# Editing a minibinder against vitamin K epoxide reductase

The target, from a Synechococcus vitamin K epoxide reductase: MNRFTALVVGLGTLFLIGNAEVLGQPSSNSASSSLRLAQHLKAIGVRFYGAWTCPACKRQLHLFGLNDIDAIPYIECNKPEQYPDQAKLCRNADLRVYPTWELSDGSRLEGVQSLATLRRWSGLN

The 64-residue starting binder: SINFLPFYEIPAKGGGVTKEDLELLRNNIDIIRSDPNATEEDRKMADDFEESYREMEADYRASQ

Folding the sequences together gives this model.
Amino acid sequence: MNRFTALVVGLGTLFLIGNAEVLGQPSSNSASSSLRLAQHLKAIGVRFYGAWTCPACKRQLHLFGLNDIDAIPYIECNKPEQYPDQAKLCRNADLRVYPTWELSDGSRLEGVQSLATLRRWSGLN
Amino acid sequence: SINFLPFYEIPAKGGGVTKEDLELLRNNIDIIRSDPNATEEDRKMADDFEESYREMEADYRASQ
Repeated sequence: MNRFTALVVGLGTLFLIGNAEVLGQPSSNSASSSLRLAQHLKAIGVRFYGAWTCPACKRQLHLFGLNDIDAIPYIECNKPEQYPDQAKLCRNADLRVYPTWELSDGSRLEGVQSLATLRRWSGLN
Repeated sequence: SINFLPFYEIPAKGGGVTKEDLELLRNNIDIIRSDPNATEEDRKMADDFEESYREMEADYRASQ
């Protein structure tokens, strides 16, 4: 998708549209921003523990607005026959609720999180 | 925000699809569908939930 839409090209117009990036930001930047966040979370070893039976987990995934949920570091906790290794990770994590986000250092956020919170929590500017 | 309250979290569990899982998802779909302020993204989410409901129902029936 558009990776360079963060560029400010509203230059030259005095106040006409002083924040041209605002006009282009919603759809293109939002999708690119969500994908960049998902990729960052995966790259730094974050785990998203969830279950396909969990409406809150689906809500969380939907907030990213991505068609390809493989970009998100999702671990399926409730398909033990299909994904036994993932189910084992969930059992070993001793989870209290779904969804749970976990950094590689063991720190956690429980429940649905805004993307802004995930950015701050994971250190993405 | 208040929009996260009905979908914020659920107790962790394993063991496949239960009847309670189906009821919970149906309730969440109904909440979204009955909200007069639902956005296009909310409607898309409800559609995704309906698809998930069909898959979960099939899994539940297969386990009976």

The site included a target helix carrying Pro55, Lys58, Arg59 and His62, the preceding loop at Trp52 to Cys54, and loops around Asn78, Leu95 to Tyr98, and Val112. The binder met it with a long N-terminal loop and two helices. All structures and binding effects here were computed, not measured. Each variant was compared with the parent, meaning the best design up to that point.

## The second helix

The first edit was Met56 to Glu, replacing a side chain that packed on the target's Trp52 and Thr53. Taken on its own, it appeared to disfavor predicted binding. The variant had no reliable pose, but a carboxylate was plausibly a poor substitute for a nonpolar chain against that indole.

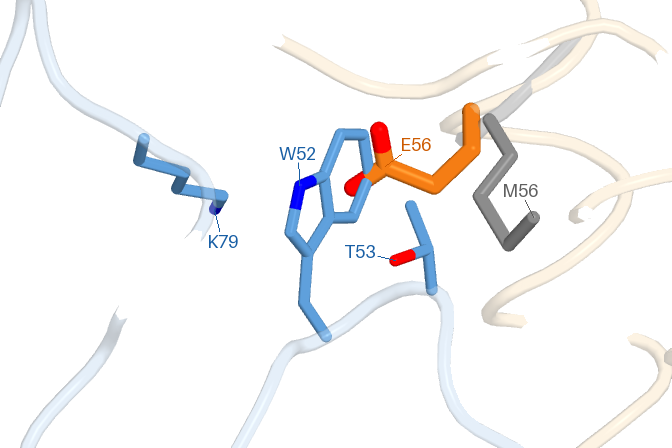
Met56 to Glu near target Trp52 and Thr53, with the old side chain gray, the new one orange and target residues blue. These views use one predicted model apiece and draw its polar contacts as dashes; only those that persist from model to model count as bonds in the text.

Phe49 to Glu replaced a ring lying against the target's Pro55 and Lys58. In the modelled complex, this variant bound far less favorably than the parent. Its placement was uncertain. Despite the nearby positive charge, the spot probably called for packing against proline and the lysine's hydrocarbon stem.

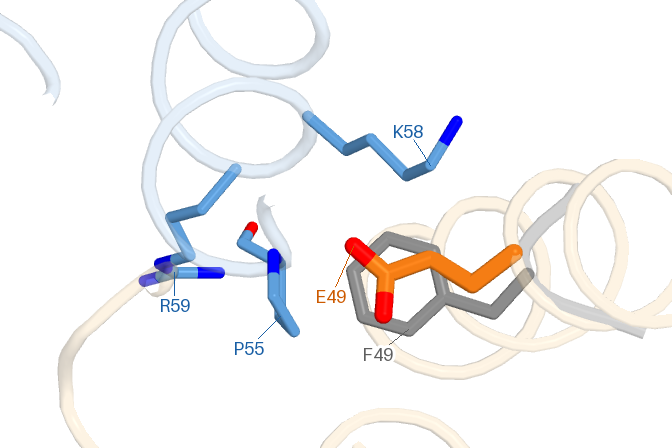
Phe49 to Glu near target Pro55, Lys58 and Arg59.

## The N-terminal loop

Tyr8 to Phe removed the hydroxyl from a residue whose backbone hydrogen-bonded to that of the target's Val112. Checked in silico, it looked like a downgrade. No dependable pose emerged, and the original contact did not explain the loss, since Phe offers the same backbone.

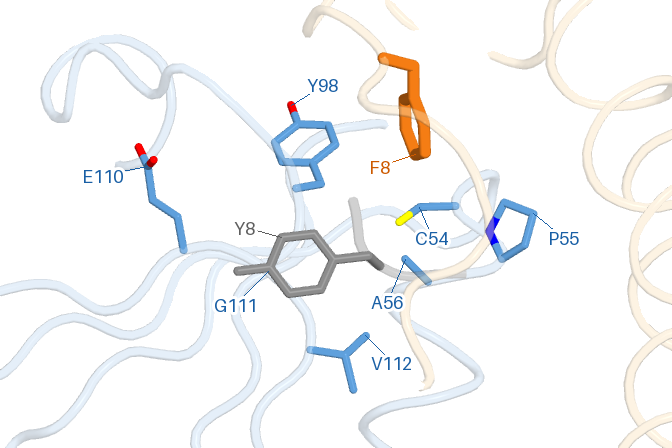
Tyr8 to Phe near target Pro55, Tyr98 and Val112.

Ala12 to Leu enlarged a residue nestled against the target's Leu95, Val97 and Tyr98, with a backbone hydrogen bond to Arg96. The edit badly hurt predicted binding. The complex could not be modelled with confidence; perhaps a space that suited a methyl group had no room for leucine.

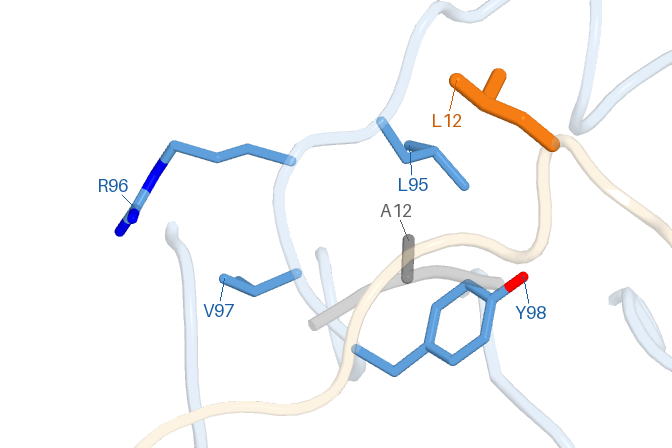
Ala12 to Leu near target Leu95, Arg96, Val97 and Tyr98.

## Along the second helix

Asp59 to Leu changed a binder residue resting on the target's Trp52. With this edit present, the binder's hold was predicted to loosen. The pose was unresolved, so it remained unclear why a nonpolar side chain failed beside an aromatic ring.

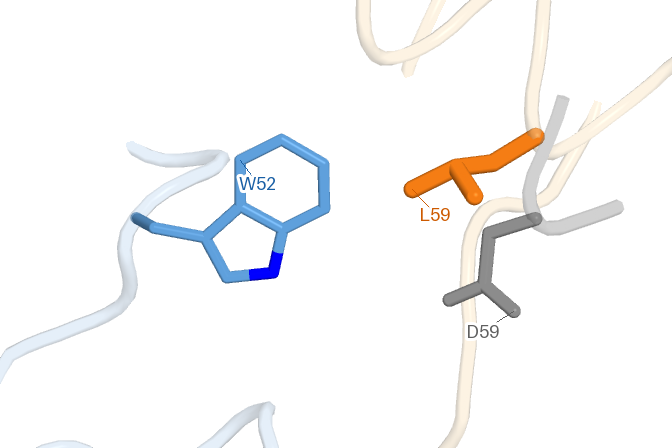
Asp59 to Leu beside target Trp52.

Met45 to Thr shortened a side chain that packed on the target's Arg59 and His62. The modelled association was disfavored relative to the parent. There was no trustworthy geometry to inspect, but threonine likely lacked the reach, and it is also a poorer helix former.

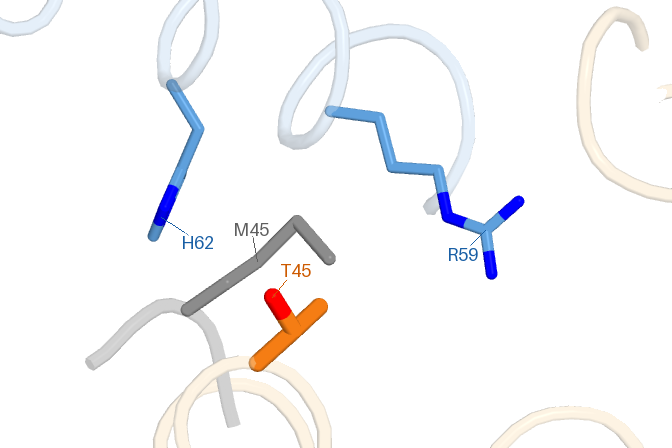
Met45 to Thr near target Arg59 and His62.

Met56 to Leu kept the residue facing the target's Trp52 and Thr53 nonpolar. By itself, it appeared to strongly disfavor computed binding. Again no pose was convincing. Since both Glu and Leu lost, charge could not be the whole story, and methionine's slender, flexible shape may have mattered.

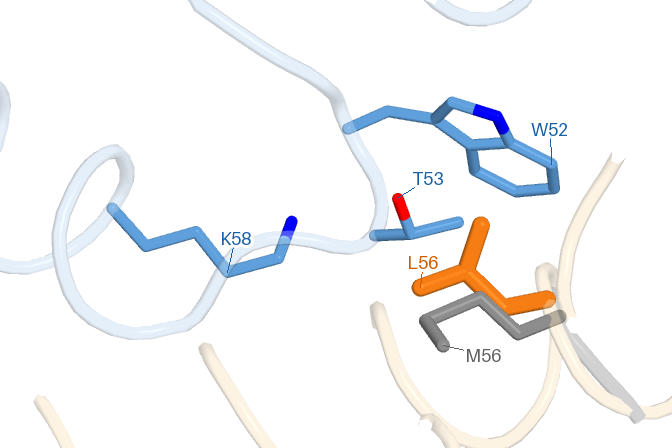
Met56 to Leu near target Trp52, Thr53 and Lys58.

## The loop from Phe7 to Gly15

Phe7 to Tyr added a hydroxyl to a ring that only grazed the target's Ala56 and Arg59. In the modelled complex, this variant bound far more favorably than the parent, and it became the new parent.

The pose shifted, and Tyr7 packed on the target's Val97. Binder Pro6 took over the backbone hydrogen bond to Val112 from Tyr8, while Phe4 packed on the target's Arg59 and the Leu5 backbone hydrogen-bonded to it. Binder Glu9 left Val97, and Ile10 left Cys54. The loop seemed to have slid by about two residues. The gain probably came from that whole arrangement, though the contacts did not reveal why a hydroxyl favored it.

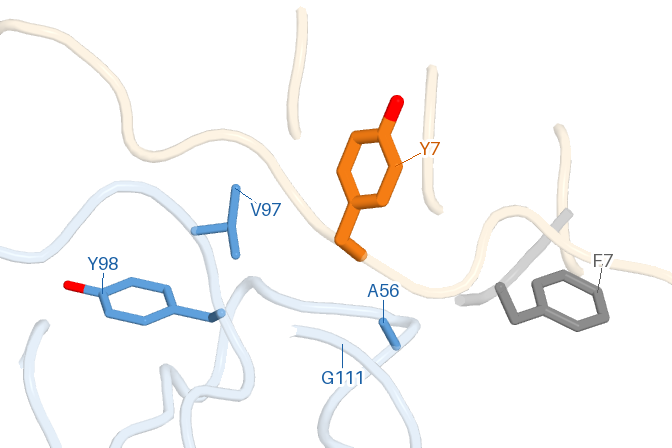
Phe7 to Tyr near target Ala56, Val97 and Tyr98.

Gly14 to Glu put a charged side chain where the binder had only brushed the target's Asn78. Computationally, it looked like a large downgrade. Glu14 packed on the target's Arg91 and formed a salt bridge with it, but the pose moved. Binder Glu9 and Ile10 recovered their starting contacts, while Leu5, Pro6 and Tyr7 lost their new ones. One ion pair apparently could not pay for undoing the loop's alignment.

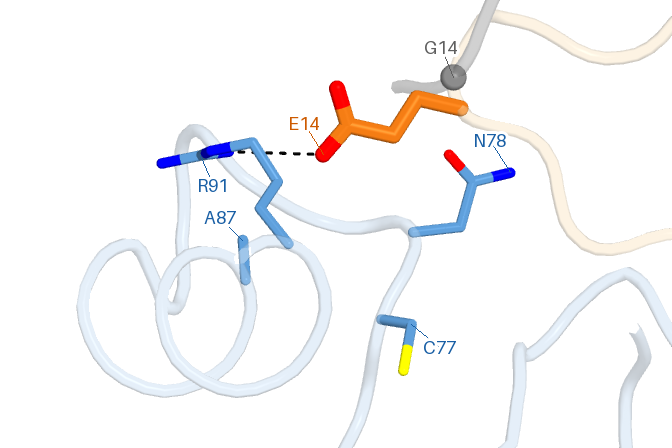
Gly14 to Glu near target Asn78 and Arg91.

Gly15 to Arg altered a residue whose backbone hydrogen-bonded to the target's Asn78. This hurt predicted binding severely. The hydrogen bond disappeared, and the arginine made almost no contact. Glycine may have allowed a backbone bend that arginine could not easily adopt.

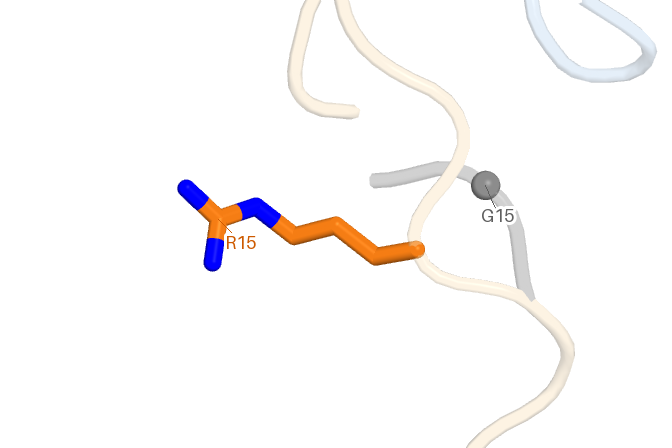
Gly15 to Arg, with no target residue close enough to be drawn.

## The patch at target Trp52 and Thr53

Met56 to Phe placed a ring where methionine had packed on these target residues. With it present, the hold was expected to loosen greatly. No credible pose resulted. Charged, branched and aromatic replacements had now all lost, consistent with a need for methionine's particular fit.

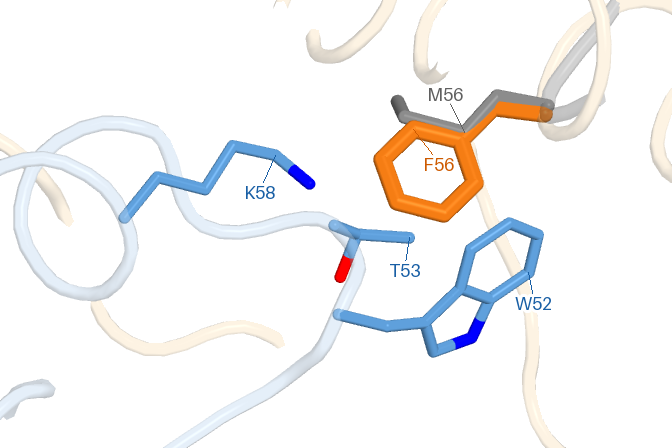
Met56 to Phe near target Trp52, Thr53 and Lys58.

## Around target Arg59

Pro6 to Met changed the binder residue whose backbone paired with the target's Val112. The predicted association was heavily disfavored relative to the parent. Met6 kept that hydrogen bond and added packing on Val112, and binder Leu5 now packed on Arg59. However, Arg59 lost its packing with Phe4 and its hydrogen bonds to Leu5 and Asn28. Proline's rigidity may have helped organize those binder contacts.

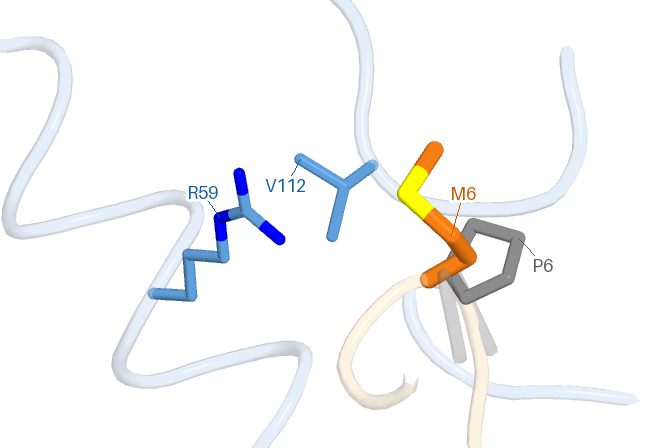
Pro6 to Met near target Arg59 and Val112.

Asn28 to Asp charged a first-helix residue that hydrogen-bonded to the target's Arg59. On its own, it appeared neutral for predicted binding, and the parent was kept. Asp28 made a salt bridge with Arg59, while binder Leu24 stopped packing on the target's Pro55. The two changes may have cancelled out.

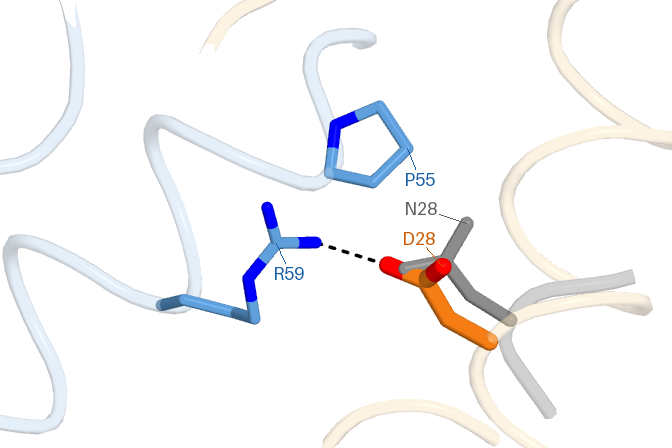
Asn28 to Asp near target Pro55 and Arg59.

## The end of the second helix

Asp59 to Val changed the binder residue that still rested on the target's Trp52. In the modelled complex, this variant bound more favorably than the parent, and the edit was carried forward. Val59 also packed on Trp52, perhaps offering the ring a compact nonpolar surface. Leucine's earlier loss argued against hydrophobicity alone, although Leu had been tried before Tyr7 was present, so size and background could not be separated.

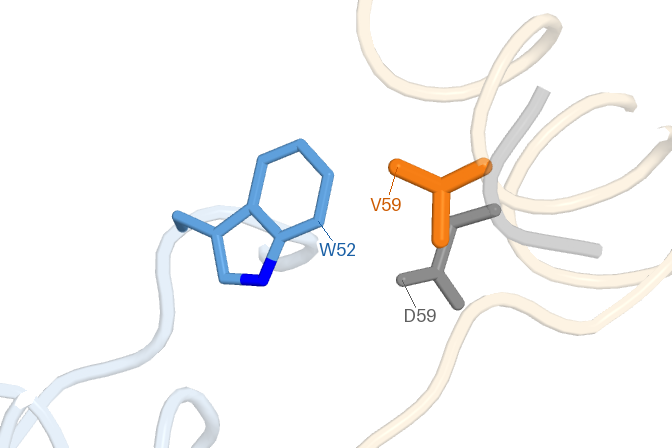
Asp59 to Val beside target Trp52.

## Near target Val112 and Pro55

Pro6 to His was another edit at the backbone link to the target's Val112. In silico, it looked like a downgrade. The link survived, but binder Leu25 came off the target's Lys58, and both Asn28 and Phe49 lost contact with Arg59. As with Met6, the damage lay elsewhere, suggesting that proline supported the surrounding geometry.

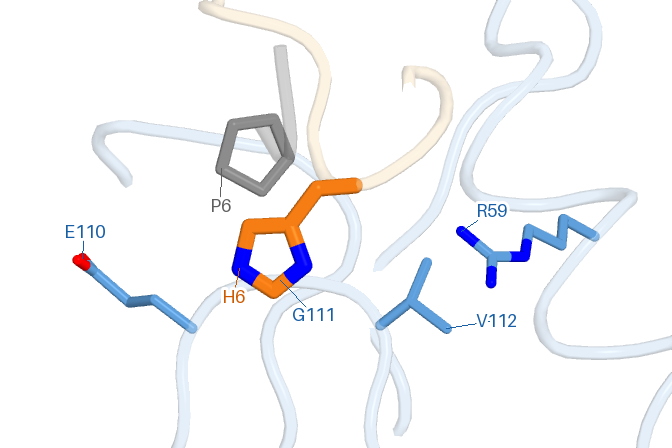
Pro6 to His near target Arg59 and Val112.

Asn28 to Met replaced an amide that packed on the target's Pro55 and hydrogen-bonded to Arg59. The edit hurt predicted binding. Met28 kept the packing but lost the hydrogen bond, and binder Leu25 left the target's Lys58. With Asp tolerated here, the position seemed to need an oxygen to offer the arginine.

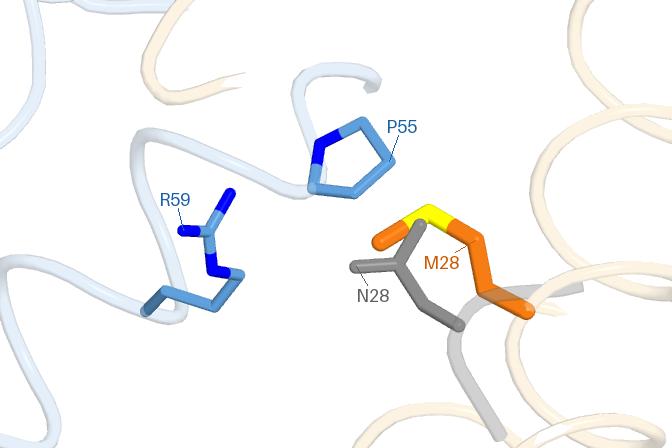
Asn28 to Met near target Pro55 and Arg59.

## What the target wants from a binder

The best design carried Phe7 to Tyr and Asp59 to Val, and was predicted to bind far better than the start, with a confidently modelled interface: SINFLPYYEIPAKGGGVTKEDLELLRNNIDIIRSDPNATEEDRKMADDFEESYREMEAVYRASQ

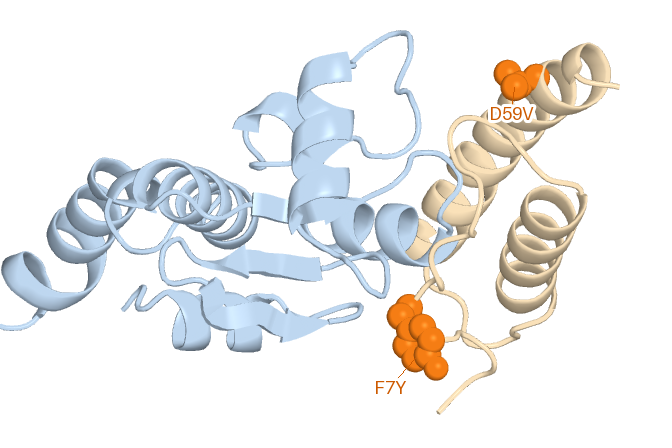
The final complex, with the target pale blue, the binder pale orange and the changed side chains as orange spheres.

The predictions favored an extended loop pairing backbone to backbone with the target: binder Pro6 with Val112, Tyr8 with Tyr98, and Ile10 with Arg96. They preferred proline at 6, tyrosine at 7 against the target's Val97, and glycines at 14 and 15 near its Asn78. Tyr8 and a small residue at 12 were also preferred, though tested only before the loop shifted.

On the binder's helices, they favored shape-matched nonpolar packing: Met56 and a compact Val59 on the target's Trp52, Phe49 on its Lys58 and Arg59, and Met45 reaching its Arg59 and His62. Binder position 28 did best with Asn or Asp facing that arginine. The predictions argued against putting carboxylates at 49 or 56, treating hydrophobic residues as interchangeable, and gaining one new contact at the expense of the loop's alignment or the network around the target's Arg59.